User: How does a nanobody grip a site where greasy methionines and isoleucines lie beside charged arginines and aspartates? The target is an Lrp/AsnC family transcriptional regulator from a Candidatus Bathyarchaeota archaeon.

Target sequence: MIQGIVLINIASGLEEEVISKIKDIPSVSQVFLVYGTYDAVAIVETDDMRKLRDVVLGSIRRIKGVISTTTLIVMESMSGAKQST

Starting nanobody: EVQLVESGGGLVQAGGSLRLSCVASGITISDRIMAWYRQPPGNERDWVATITDGYTLYADSVKGRFTVSRDNAKNTLYLQMNSLEPEDTATYYCWDFDLDIWGQGTLVTVSS

Model: It has to cover nonpolar surface without stranding charges away from water. All structures and binding outcomes here come from computation, not measurement. Numbering runs sequentially along each chain, without an antibody scheme.

At the start, the nanobody's CDR3 and framework face a helix carrying the target's M49, R50, L52 and R53. Its CDR1 and CDR2 reach the target's strand residue I73, and CDR2 also touches M49 and M75. This design is the first incumbent, the one each mutant must beat.

User: What does F97→W do in the nanobody's CDR3?

Model: It is predicted to boost binding, and the mutant becomes the incumbent. Like phenylalanine, the tryptophan rests against the target's M49, L52 and R53 and makes a backbone hydrogen bond to R53. With the same partners, the larger ring probably just covers this patch more fully.

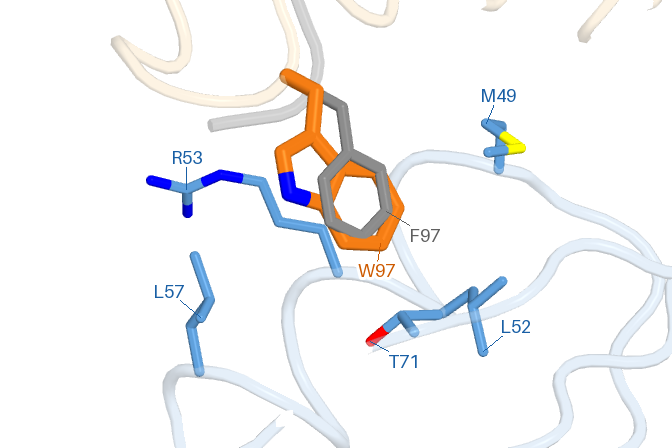
F97→W near the target's M49, L52, R53, L57 and T71, with the old side chain gray, the new one orange and target residues blue. Only one of the repeated predictions is pictured each time, with dashes for its possible hydrogen bonds; the text follows the consensus of the predictions, so the two can differ.

User: And D98→T/D100→S, in the same loop?

Model: That pair ranks worse and is dropped. T98 keeps the backbone hydrogen bond to the target's R53. S100 still touches R53 but cannot replace aspartate's salt bridge to the target's R50, although the nanobody's Y37 now leans on R50. The missing bridge is a likely cause, but the two changes aren't separated.

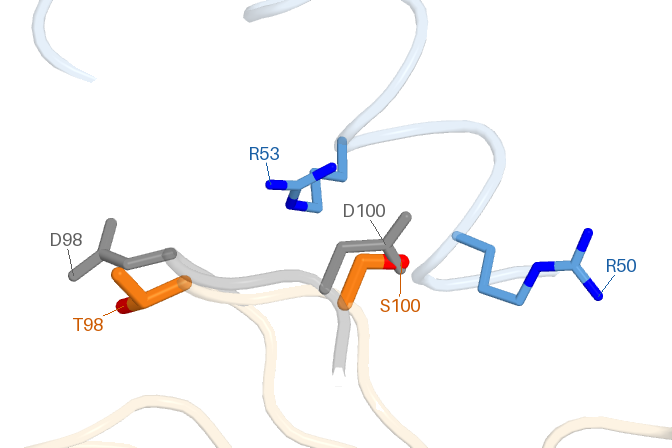
D98→T/D100→S with the target's R50 and R53.

User: How about Y55→I/W95→Y?

Model: The prediction is a large loss, with no reliable docking arrangement. In the incumbent, Y55 of CDR2 touches the target's M75, while W95 of CDR3 spans its M49, R50 and R53. Both changes shrink an aromatic side chain, and this mutant alone can't tell us which matters.

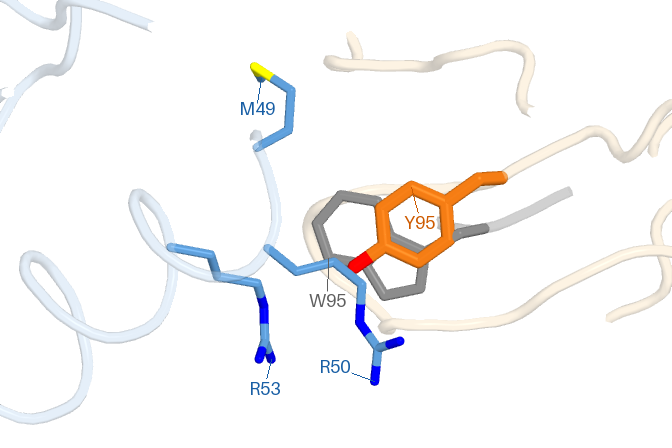
W95→Y with the target's M49, R50 and R53.

User: What about I33→L in CDR1?

Model: It is predicted to be neutral, so I33 stays. Isoleucine touches the target's I73, and leucine reaches M49 as well. Meanwhile the nanobody's L57 trades the target's I2 for M75. This looks like a reshuffling of nonpolar contacts with no net benefit.

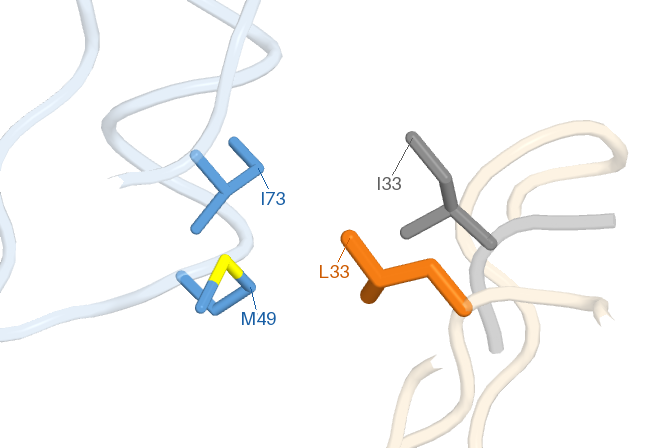
I33→L beside the target's M49 and I73.

User: What happens with L57→W in the nanobody's CDR2?

Model: It comes out far behind in the prediction. Leucine lies against the target's I2, whereas tryptophan meets M49, I73 and M75 instead. Those contacts look chemically suitable and don't explain the loss, though the bulky ring may disturb how neighboring residues sit.

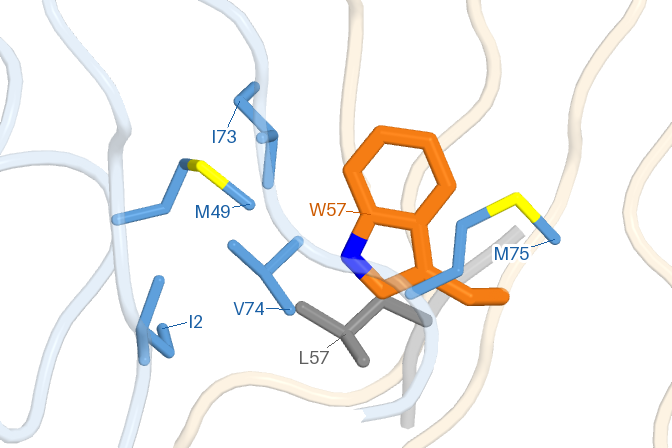
L57→W among the target's I2, M49, I73, V74 and M75.

User: And T50→W, also in CDR2?

Model: This mutant ranks much worse, and its position on the target becomes uncertain. The small threonine already touches the target's M49, so there may be no room for an indole.

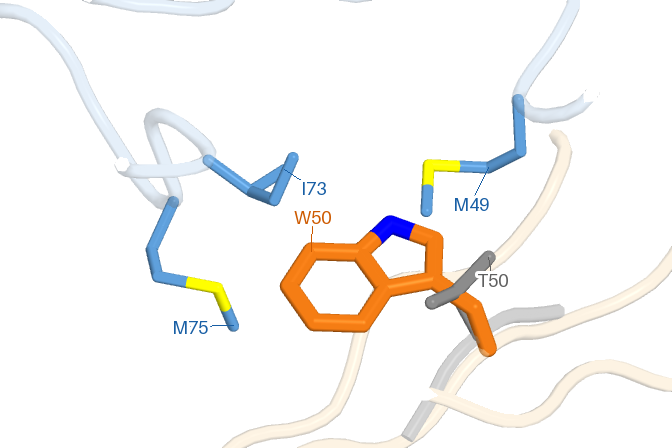
T50→W with the target's M49, I73 and M75.

User: How does the nanobody's L57→E fare?

Model: It is predicted to be strongly deleterious, leaving no dependable model of the complex. A carboxylate replaces the leucine that touches the target's I2, and putting charge against nonpolar surface is usually costly. Taken with the tryptophan, this suggests the position needs both modest size and hydrophobicity.

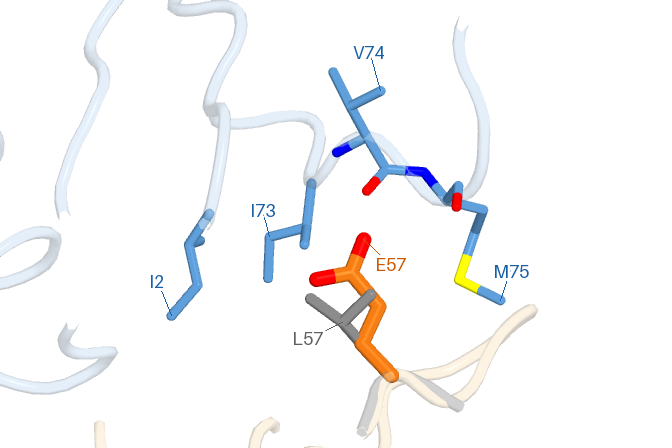
L57→E laid onto the earlier design's pose, near the target's I2, I73, V74 and M75.

User: What does W95→F do by itself?

Model: It is predicted to diminish binding sharply, and no convincing complex emerges. Tryptophan's broad face can cover the target's M49 together with the long side chains of R50 and R53. A single ring is presumably too small for that, which could also account for the earlier mutant containing W95→Y.

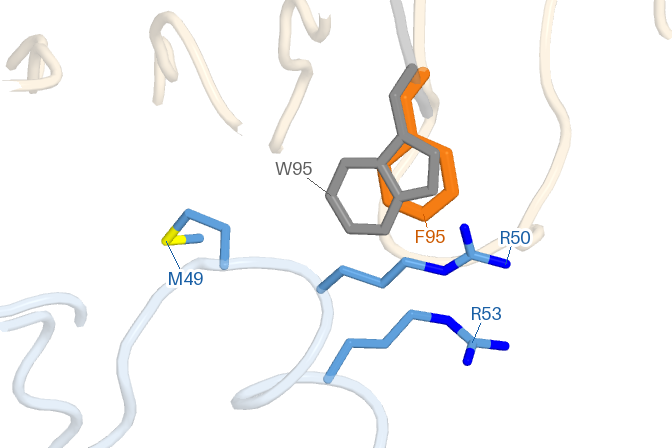
W95→F with the target's M49, R50 and R53.

User: What about D100→Q?

Model: That is a large predicted loss, again without a trustworthy placement. Aspartate pairs with the target's R50 and lies against R53, and a neutral amide cannot form that salt bridge. The serine mutant also lacks the charge yet suffers less, so the added length may count too.

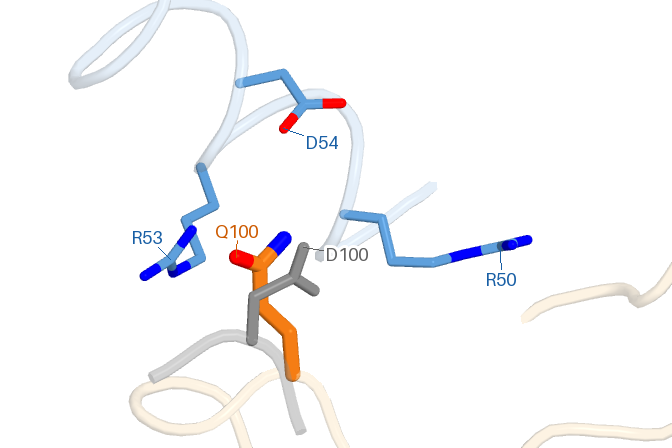
D100→Q near the target's R50, R53 and D54.

User: And D100→E?

Model: It ranks worse, so aspartate stays. Glutamate bridges to both R50 and R53 of the target and still rests on R53, while the nanobody's Y37 gains contact with R50. The contacts don't explain the result; perhaps the longer, more flexible side chain costs more to hold in place.

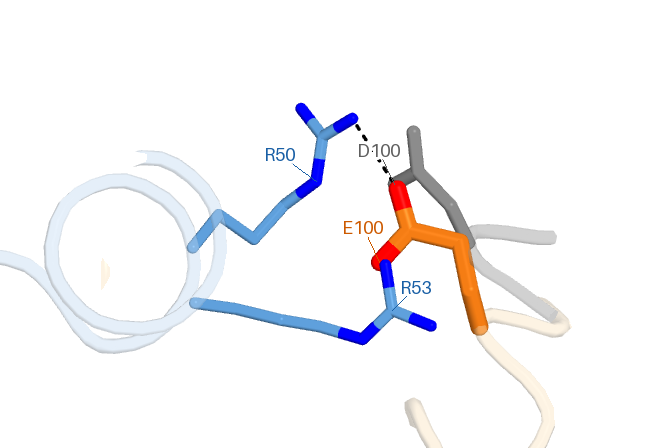
D100→E with the target's R50 and R53.

User: What does Y55→G do in CDR2?

Model: It comes out ahead in the prediction and joins W97 in the incumbent. Tyrosine lies against the target's M75, which glycine hardly grazes, so the ring appears dispensable. Removing it may relieve crowding, or glycine may let the loop turn more comfortably, but the contacts can't decide that.

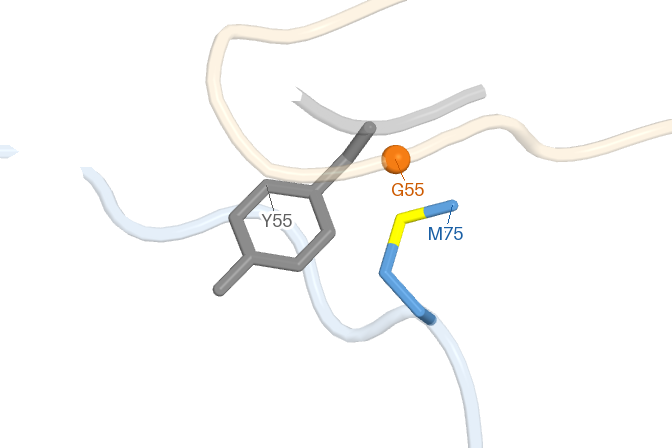
Y55→G beside the target's M75.

User: How about L99→Y/D100→E in CDR3?

Model: The pair is predicted to diminish binding greatly and isn't kept. L99 only brushes the target's R53, and tyrosine finds no lasting partner. Aspartate in this incumbent already bridges to the target's R50 and R53; glutamate does likewise but also comes near the target's negative D54. That repulsion may contribute, while the tyrosine's share is unknown.

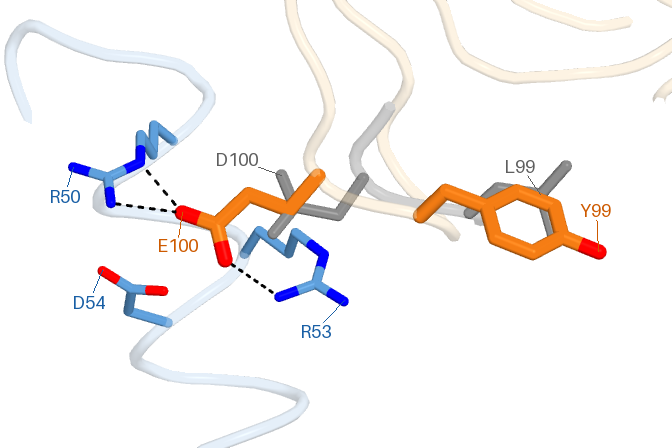
L99→Y/D100→E with the target's R50, R53 and D54.

User: And D100→W?

Model: It falls far behind in the prediction, with no settled binding arrangement. Tryptophan can stack on arginine, but here it gives up the salt bridges to the target's R50 and R53 and adds considerable bulk. As with glutamine, the side chain is both uncharged and larger, which seems to suit this spot poorly.

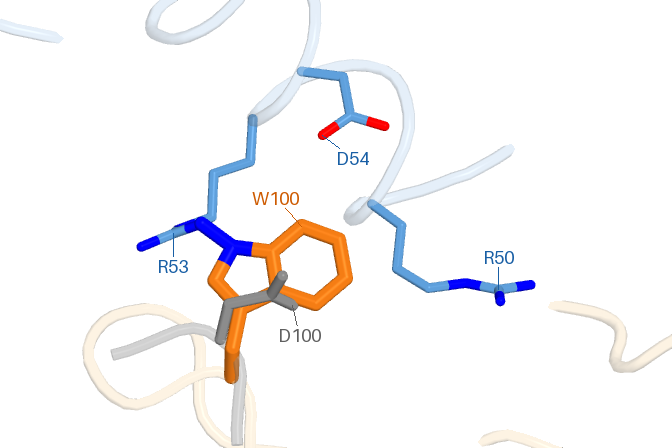
D100→W near the target's R50, R53 and D54.

User: What happens with T50→V/T52→V in CDR2?

Model: This is a predicted gain, and both valines enter the incumbent. Each swaps a hydroxyl for a methyl at nearly constant size. V50 keeps the contact with the target's M49 and V52 the one with I73, plausibly better matches for those greasy partners, though neither change can be credited alone.

The surroundings shift too. The nanobody's W97 now reaches the target's V56, while its W47 leaves M49, its L57 leaves I2 and its D100 loses the bridge to R53. Its framework D46 also approaches the target's like-charged D48.

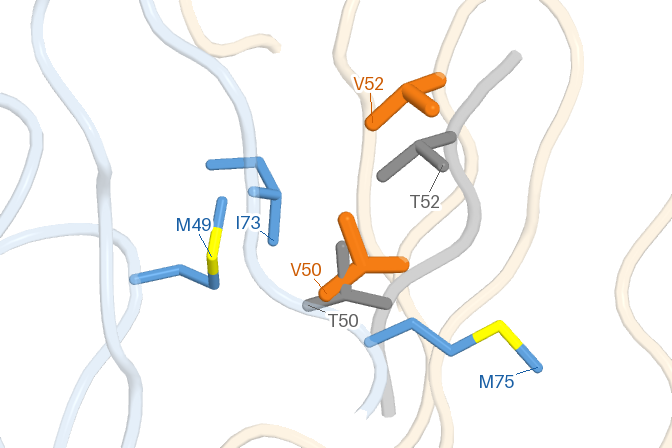
T50→V/T52→V with the target's M49, I73 and M75.

User: What about W95→M?

Model: It ranks far worse, and the nanobody has no clear placement. Methionine is hydrophobic but narrow and flexible, without a flat face to lay across the target's M49, R50 and R53. Along with the phenylalanine result, this points to a need for the whole indole.

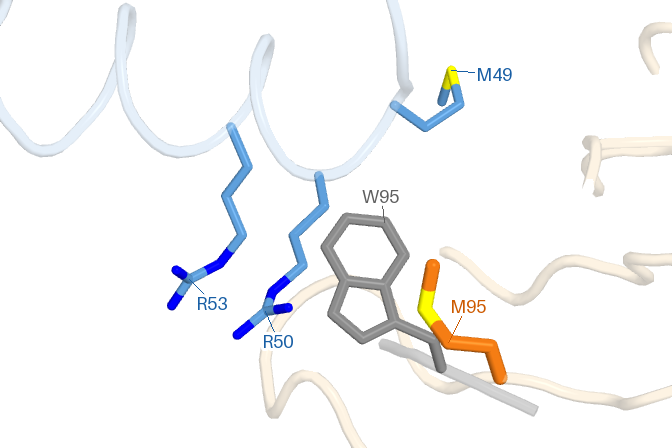
W95→M with the target's M49, R50 and R53.

User: And I33→L/L57→H on the nanobody?

Model: Together they are predicted to be highly deleterious, so neither is retained. I33 now only skims the target's M49, whereas leucine contacts both M49 and I73. Histidine touches the target's M75, as L57 does in this incumbent, but the nanobody's V52 loses I73. Since I33→L is predicted to be neutral in an earlier background, suspicion falls on the polar histidine ring, without proof.

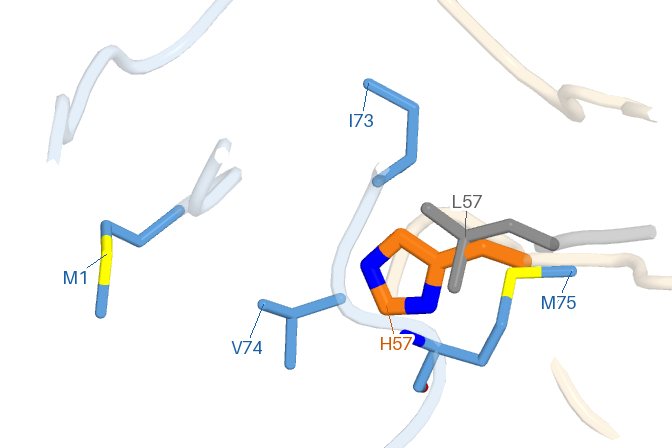
L57→H near the target's M1, I73, V74 and M75.

User: How does D100→E fare with G55 and the valines present?

Model: It again comes out behind in the prediction. Glutamate keeps the salt bridge to the target's R50 and the contact with R53, but no longer packs against R50, which the nanobody's Y37 now touches. The shorter aspartate seems to fit better in either background.

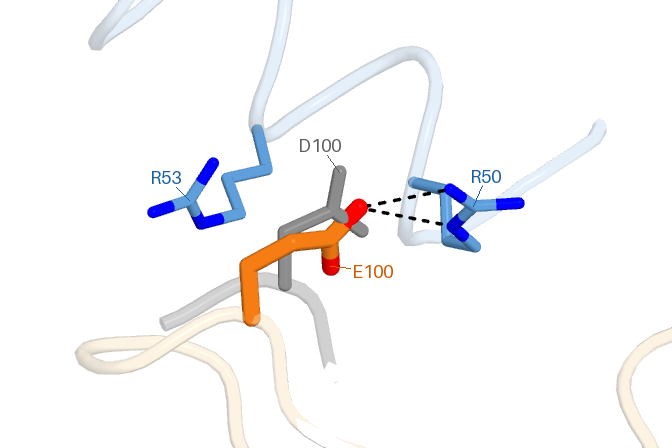
D100→E beside the target's R50 and R53.

User: And D98→Q/D100→S?

Model: That is a predicted loss, and the incumbent stands. Q98 preserves the backbone hydrogen bond to the target's R53. S100 stays against R53 but gives up both the salt bridge and the packing with R50, which Y37 again contacts. The resemblance to D98→T/D100→S implicates serine, although both mutants also remove the charge at the nanobody's position 98.

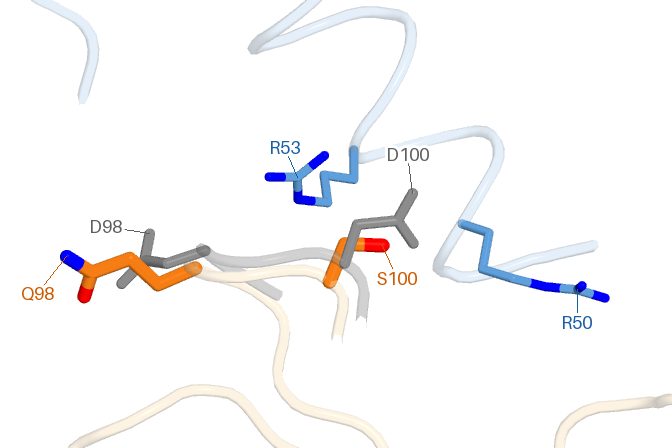
D98→Q/D100→S with the target's R50 and R53.

User: Which design is best overall, and what does this target want?

Model: The best carries T50→V/T52→V/Y55→G/F97→W. It ranks far better than the start, with a confidently predicted interface, though whether it really binds is unknown.

Final nanobody: EVQLVESGGGLVQAGGSLRLSCVASGITISDRIMAWYRQPPGNERDWVAVIVDGGTLYADSVKGRFTVSRDNAKNTLYLQMNSLEPEDTATYYCWDWDLDIWGQGTLVTVSS

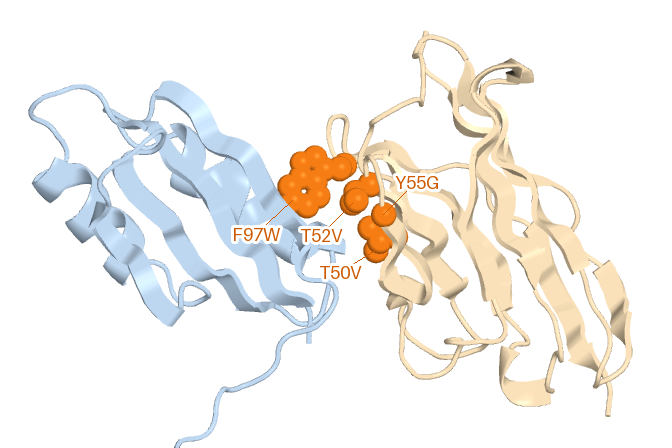
The final complex, with the target pale blue, the nanobody pale orange and side chains that differ from the start as orange spheres.

The predictions favor broad aromatic faces against the target's helix. The nanobody's W95 covers M49, R50 and R53, and its W97 lies on the target's M49, L52, R53, V56, L57 and T71. Beside them they favor a short acidic side chain, D100, paired with the target's R50. Framework residues, left unchanged throughout, complete the modelled interface: Y37 hydrogen-bonds to the target's D48 and R50 backbone, W47 rests on I2, and W102 on R50.

In CDR2 they favor compact nonpolar side chains, with valines at 50 and 52 against the target's M49 and I73 and leucine at 57 by M75, along with glycine at 55. On the nanobody, they argue against shrinking W95, lengthening or neutralizing D100, placing tryptophan at 50, or putting bulk, charge or polarity at 57. Extra contacts alone earn little here: the predictions favor side chains matched to each patch in both size and polarity.